Designing a minibinder against CDP-6-deoxy-L-threo-D-glycero-4-hexulose-3-dehydrase reductase from Marinomonas

Target sequence: MNMNNKRISLQQGTSEKHFPATEESILEVLIAHSVPIKHACQNGTCGICLTPLITGEIDYGSRQPRGLSDKEQAAGYFLPCIAKCKTDIRIGPPKVKVHR

Starting binder sequence: GSYRYRRRVFREAIIYIRYLLRIYPSEELRRFYRWMLFIERNGLDPRDMEEAIDYYYELVRELQ

The predicted pose of the binder on its target:
């Protein structure tokens, strides 16, 4: 059994959506639930997927978040493409907006 | 061959994104440009190059 039993809560204005975390990256979970999120490299290099981490903790494992500056990390951002949940987390909307 | 042509496409994309970044600056364009430069400086790995070309075409289409 590969599920990790953590919960991802996405705050969107006054509403919140909830998704079960899995053994996949947080980005994969968001995509699987049709959450709009711009992404490109999927290896932590470009930072296009950057997203606010409101509460909780994430783990990059052995990956390096090269596309996340120290300033952005201090401001509460993380890279979903290489992150997994250590705890239940609450996140805000991705910083780079999907166009249309 | 086709790899040589794809490298040319990639490098032309860098030039065009640099131009777009000056006209329509955005967080997305800045990060994409930086990522393309990283790919080029790190040996132009074919898998990374092709993923960047795919992203480039989608990005340009969205901006039109």
């Amino acid at each position: 059994m590969n599920m990790n039993n953590k919960r991802i809560s996405l705050q969107q204005g006054t509403s919140e959506k909830h998704f079960p975390a899995t053994e996949e990256s947080i980005l994969e979970v968001l995509i699987a639930h049709s959450v709009p999120i711009k992404h490109a490299c999927q290896n932590g290099t470009c930072g296009i997927c950057l997203t606010p981490l409101i509460t909780g903790e994430i783990d990059y494992g052995s990956r390096q978040p090269r596309g996340l500056s120290d300033k952005e990390q201090a401001a509460g951002y993380f890279l979903p493409c290489i992150a997994k949940c250590k705890t239940d987390i609450r996140i805000g909307p991705p910083k780079v907006k999907v166009h249309r | 061959g086709s790899y040589r042509y794809r490298r040319r496409v990639f490098r032309e994309a860098i030039i065009y994104i640099r131009y777009l970044l000056r006209i329509y600056p955005s967080e997305e364009l800045r990060r994409f440009y930086r990522w393309m430069l990283f790919i080029e400086r790190n040996g132009l790995d074919p898998r990374d190059m092709e993923e960047a070309i795919d992203y480039y075409y989608e990005l340009v289409r969205e901006l039109q």

Every structure and outcome described here is a computed prediction, not a measurement.

1. What happens with the replacement R31Y in the binder's second helix? The candidate comes out far behind in the prediction. R31 rests against the target's G47, I48 and L50, hydrogen bonds to the backbone of G67 and forms a salt bridge with E72. With tyrosine, no reliable placement on the target emerges. A broad, rigid ring may fit poorly where the flexible arginine lies. The starting design remains the running best.

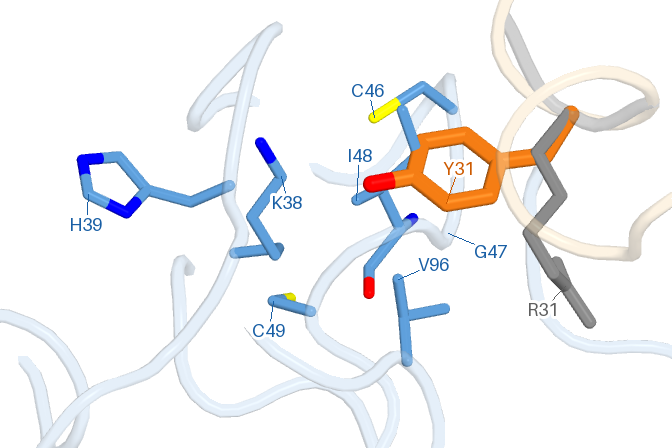
R31Y overlaid on the earlier pose, with the old side chain gray, the new one orange, and target residues including G47 and I48 blue. Here and below, any dashes link polar atoms that lie close in one sampled model; the discussion ignores those that don't recur across predictions.

2. How does Y55W, in the third helix, fare? The calculation strongly disfavors it, and it is dropped. The binder's Y55 lies against the target's A40 and I48, whereas the tryptophan candidate has no dependable binding position. Both side chains are aromatic, so the larger double ring may be more than this spot can hold.

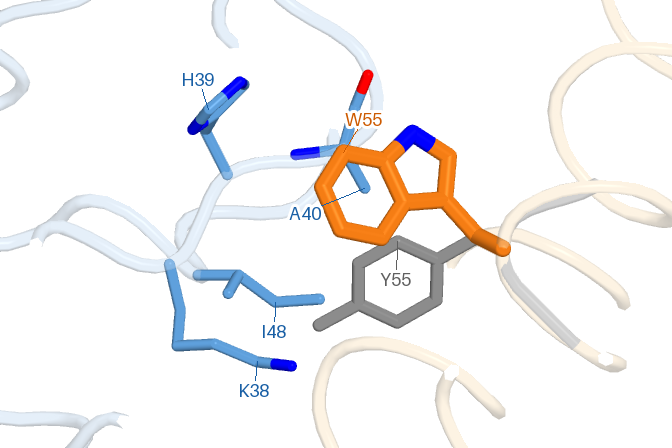
Y55W overlaid on the earlier pose, beside target residues K38, H39, A40 and I48.

3. What does F32L do in the second helix? Its predicted effect is strongly negative, so F32 stays. The phenylalanine only grazes the target's I48, yet with leucine the complex cannot be modelled with confidence. So slight a contact does not explain the result. The ring may help to support the binder's own helices.

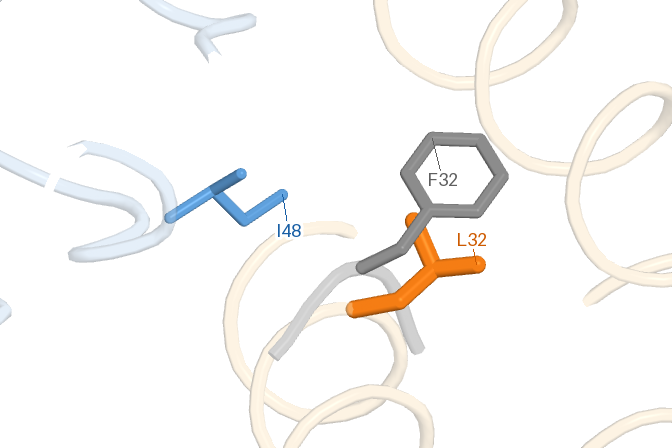
F32L with the target's I48.

4. What comes of making F38I and N42D together in the second helix? The pair comes out ahead in the prediction, and both replacements enter the running best. The binder's I38 sits against the target's T45, as F38 did, while neither N42 nor D42 makes a lasting contact. The binder's R41 now lies near the target's R66, a pairing of positive charges that would not be expected to help. Isoleucine may suit T45 better, or aspartate may offset the local charge, but their contributions cannot be separated.

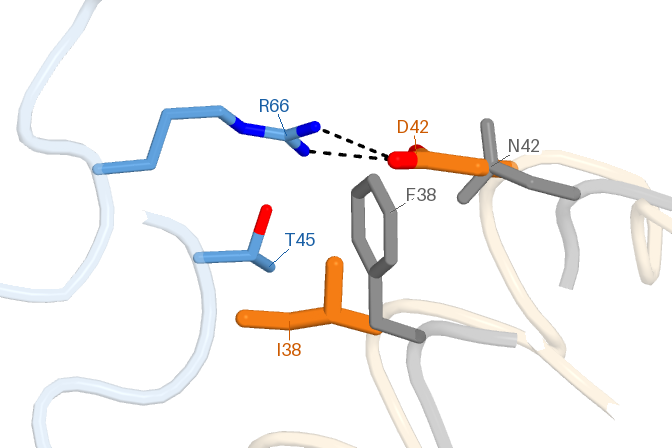
F38I and N42D with the target's T45 and R66.

5. How do E27M in the second helix and D48T in the third compare with the running best? The prediction is essentially unchanged, and neither is kept. E27 sits near the target's similarly charged E72, while M27 leans on the target's K95. Binder position 48 has no stable contact either way. The binder's R31 gains a hydrogen bond to the target's C46 backbone but loses touch with L50. Removing an apparent repulsion brings no net benefit in this combination.

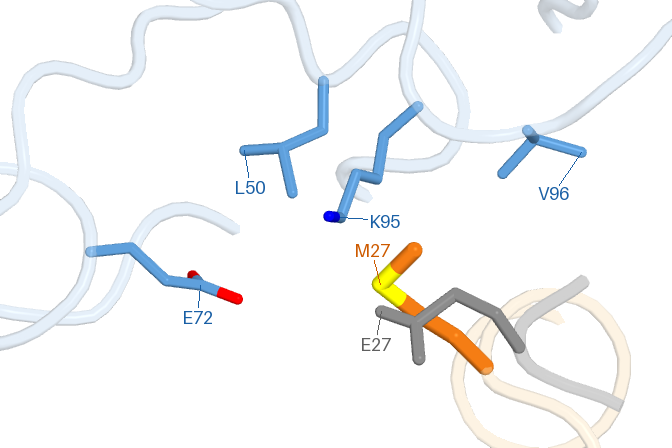
E27M with target residues L50, E72, K95 and V96.

6. What if R31Y is combined with E51W in the third helix? This candidate is heavily disfavored by the calculation and is set aside. It has no trustworthy placement, so nothing can be seen to replace the contacts of R31 or the light touch of E51 on the target's A40 and C41. R31Y alone had a similar outcome, which leaves the effect of E51W unknown.

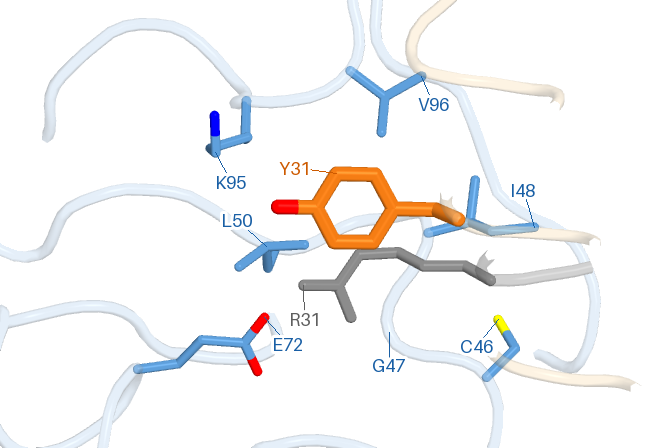
R31Y with target residues including G47, I48, L50 and E72.

7. Where do W35I and D42W, both in the second helix, leave the design? They put it far behind in the prediction, and both are discarded. The binder's W35 spreads across the target's A40, C41, T45 and C46, while D42 has no persistent contact. The candidate does not settle convincingly on the target. Isoleucine probably cannot cover the same stretch of loop as tryptophan, although D42W may contribute too.

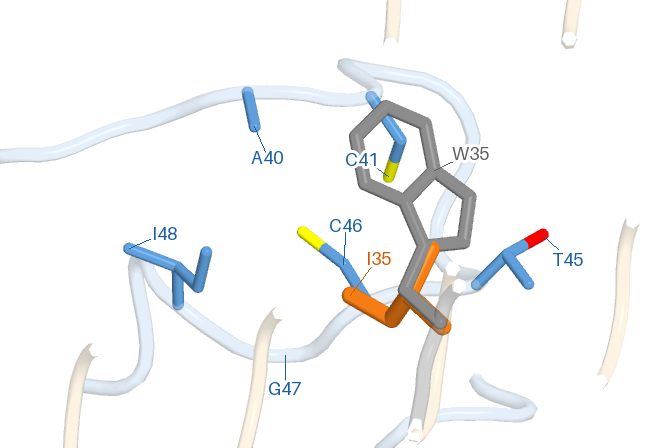
W35I overlaid on the earlier pose, near target residues including A40, C41, T45 and C46.

8. What is the effect of I38N with E51D? The predicted effect is negative, and the running best stands. The binder's N38 loses the contact that I38 made with the target's T45, and D51 brushes C41 but no longer A40. The binder's W35 also parts from T45, and R31 from G47 and G67. New contacts, from binder R34 to target G67 and E72 and from binder E27 to target K95, evidently do not compensate. A nonpolar side chain may be needed beside T45, though E51D could share responsibility.

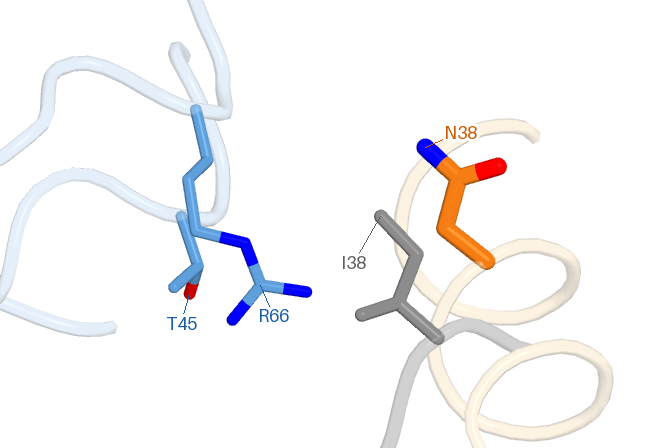
I38N with the target's T45 and R66.

9. How does the binder respond to R31L? It comes out behind in the prediction, so arginine stays. Of the target residues that R31 reached, leucine keeps only I48, giving up G47, L50 and the polar links to G67 and E72. The binder's R34 takes over the hydrogen bond to G67, and its E27 and E28 settle against the target's K95 and K38, but I38 leaves T45. Leucine seems to fill this site incompletely.

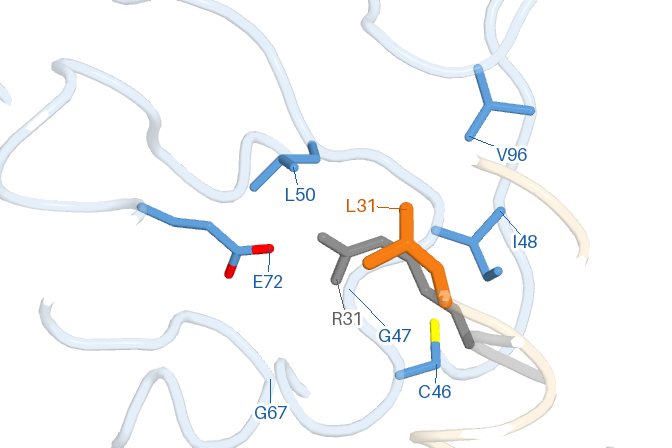
R31L with target residues including G47, I48, L50, G67 and E72.

10. What follows from Y55N and E62Y in the third helix? The calculation disfavors the pair by a wide margin, and neither is retained. No reliable complex is found. Asparagine is probably too small and polar to cover the target's A40 and I48 as Y55 does, and tyrosine cannot reproduce the salt bridge from E62 to the target's K38. Either loss, or both, could account for the outcome.

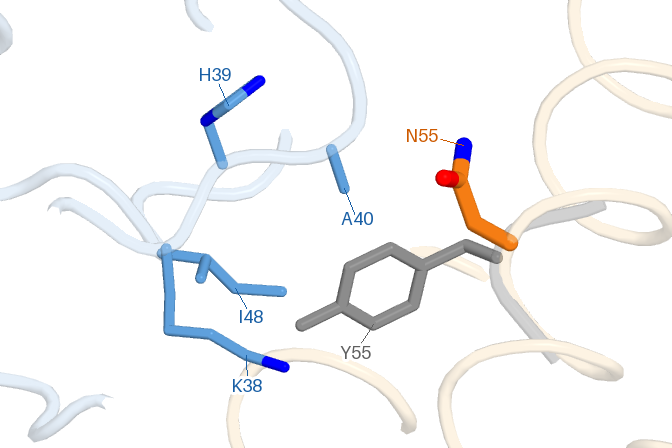
Y55N overlaid on the earlier pose, beside target residues K38, H39, A40 and I48.

11. And what does R31I do? It comes out about level in the prediction and is not adopted. Isoleucine lies against both G47 and I48 of the target. As with leucine, binder R34 bonds to target G67, E27 and E28 meet target K95 and K38, and I38 leaves T45. In addition, binder E27 moves clear of target E72, and W35 loses C41. The salt bridge from R31 therefore appears dispensable. Keeping G47 covered and easing the repulsion may be what separates isoleucine from leucine.

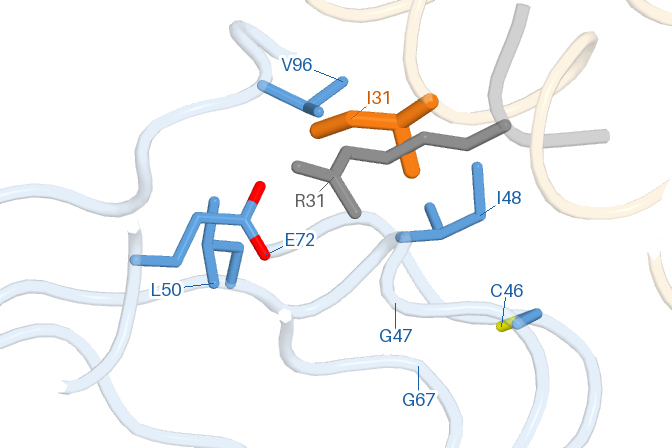
R31I with target residues including G47, I48, L50, G67 and E72.

12. What happens when W35M is the only replacement? The predicted effect is negative and large, and W35 is retained. With methionine, the binder's position on the target becomes uncertain. Like isoleucine, it is hydrophobic but lacks the wide, flat face that W35 lays over the target's A40, C41, T45 and C46. This single replacement suggests that hydrophobicity alone is insufficient here.

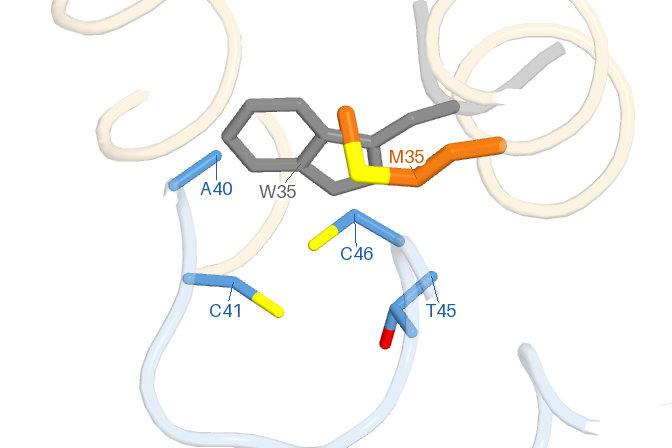
W35M with target residues A40, C41, T45 and C46.

13. How do I17T and I23R, in the first helix, affect the design? The calculation favors them, and both join the running best. Neither position holds a contact with the target before or after. The one gain is a contact between binder E27 and target V96, which hardly explains the result. Polar side chains may suit these parts of the binder's fold better, but neither replacement is tested alone.

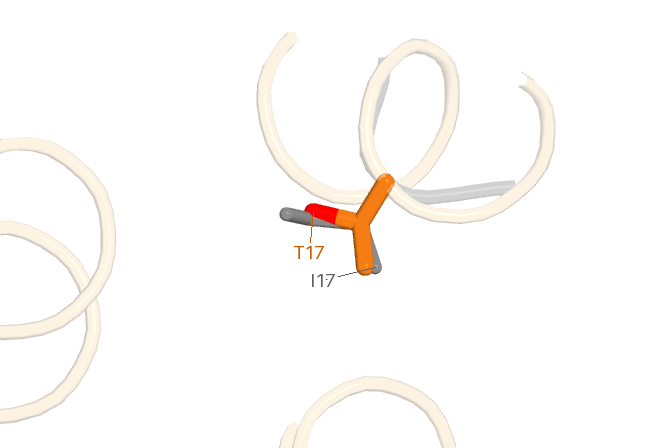
I17T, with no target residue close enough to be drawn.

14. What does G1N do at the binder's N-terminus? The predicted effect is neutral, and glycine stays. Neither residue engages the target in a sustained way, which is consistent with a chain end that matters little to the interface.

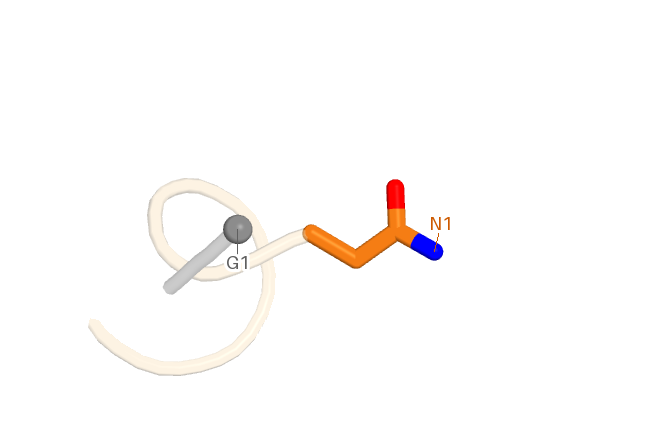
G1N, with the old binder overlaid on the new pose and no target residue close enough to be drawn.

15. What is the result of D42M together with D48E? The candidate falls behind in the prediction and is not carried forward. In the current running best, D42 forms a salt bridge with the target's R66, which methionine loses. The longer E48 turns a glancing contact with the target's N43 into a hydrogen bond. Losing the negative charge may outweigh that gain, but the pair does not reveal which replacement is responsible.

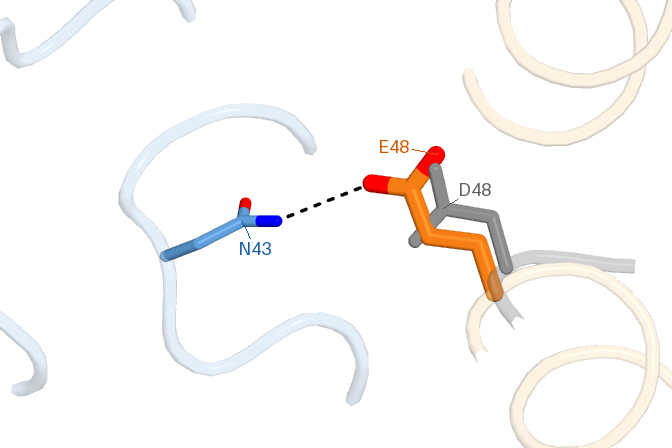
D48E with the target's N43.

16. How does E58Y fare in the third helix? It is disfavored by the calculation, so E58 remains. The glutamate has no regular partner on the target, while tyrosine hydrogen bonds to the target's K38. That added contact does not explain the decline. Possibly a negative charge near the lysine is more useful, or glutamate better supports the binder's helix.

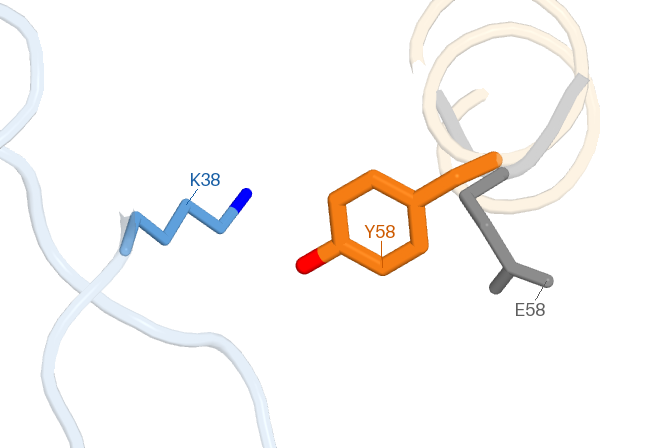
E58Y with the target's K38.

17. What does E51I do in the third helix? This candidate comes out ahead in the prediction and becomes the running best. E51 skims the target's A40 and C41, whereas I51 skims only A40. The binder also loses the contact of E27 with target V96 and the salt bridge from D42 to target R66, so the contacts do not account for the gain. An uncharged side chain may simply sit more comfortably beside this nonpolar patch.

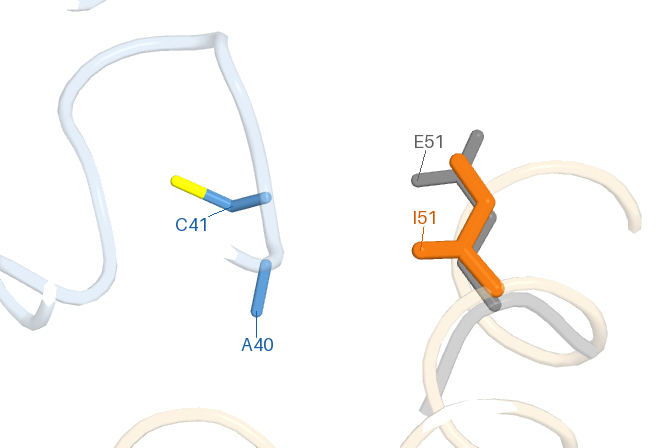
E51I with the target's A40 and C41.

The best design overall carries I17T, I23R, F38I, N42D and E51I. It comes out far ahead of the starting design in the prediction, and its interface is modelled with confidence.

Final binder sequence: GSYRYRRRVFREAIIYTRYLLRRYPSEELRRFYRWMLIIERDGLDPRDMEIAIDYYYELVRELQ

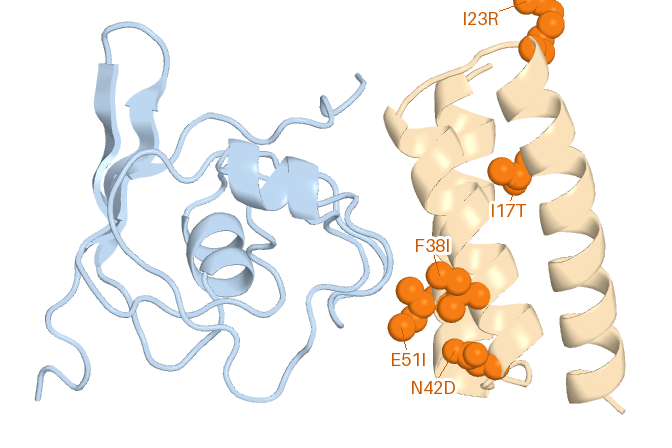
The whole final complex, with the target pale blue, the binder pale orange and the side chains that differ from the start as orange spheres.

What does this target want from a binder? The predictions favor close coverage of its loop from A40 to I48, by tryptophan at binder position 35 and tyrosine at 55, with phenylalanine retained at 32. At binder position 31, they favor arginine, which covers G47 and I48 and reaches L50, G67 and E72, though isoleucine does about as well. Isoleucine also appears suitable at binder position 38, against the target's T45, and at 51, beside A40.

Around this center, the favored design keeps glutamates at binder positions 28 and 62, paired with the target's K38, although neither is tested alone. It also has aspartate at 42, whose salt bridge to the target's R66 comes and goes, and polar residues at 17 and 23, away from the interface.

The predictions argue against tyrosine or leucine at binder position 31, leucine at 32, smaller hydrophobic residues at 35, tryptophan at 55 and tyrosine at 58. Asparagine at 38 or 55 is also suspect, though seen only in pairs. They favor preserving the fit over the target's loop above adding hydrogen bonds at its edges.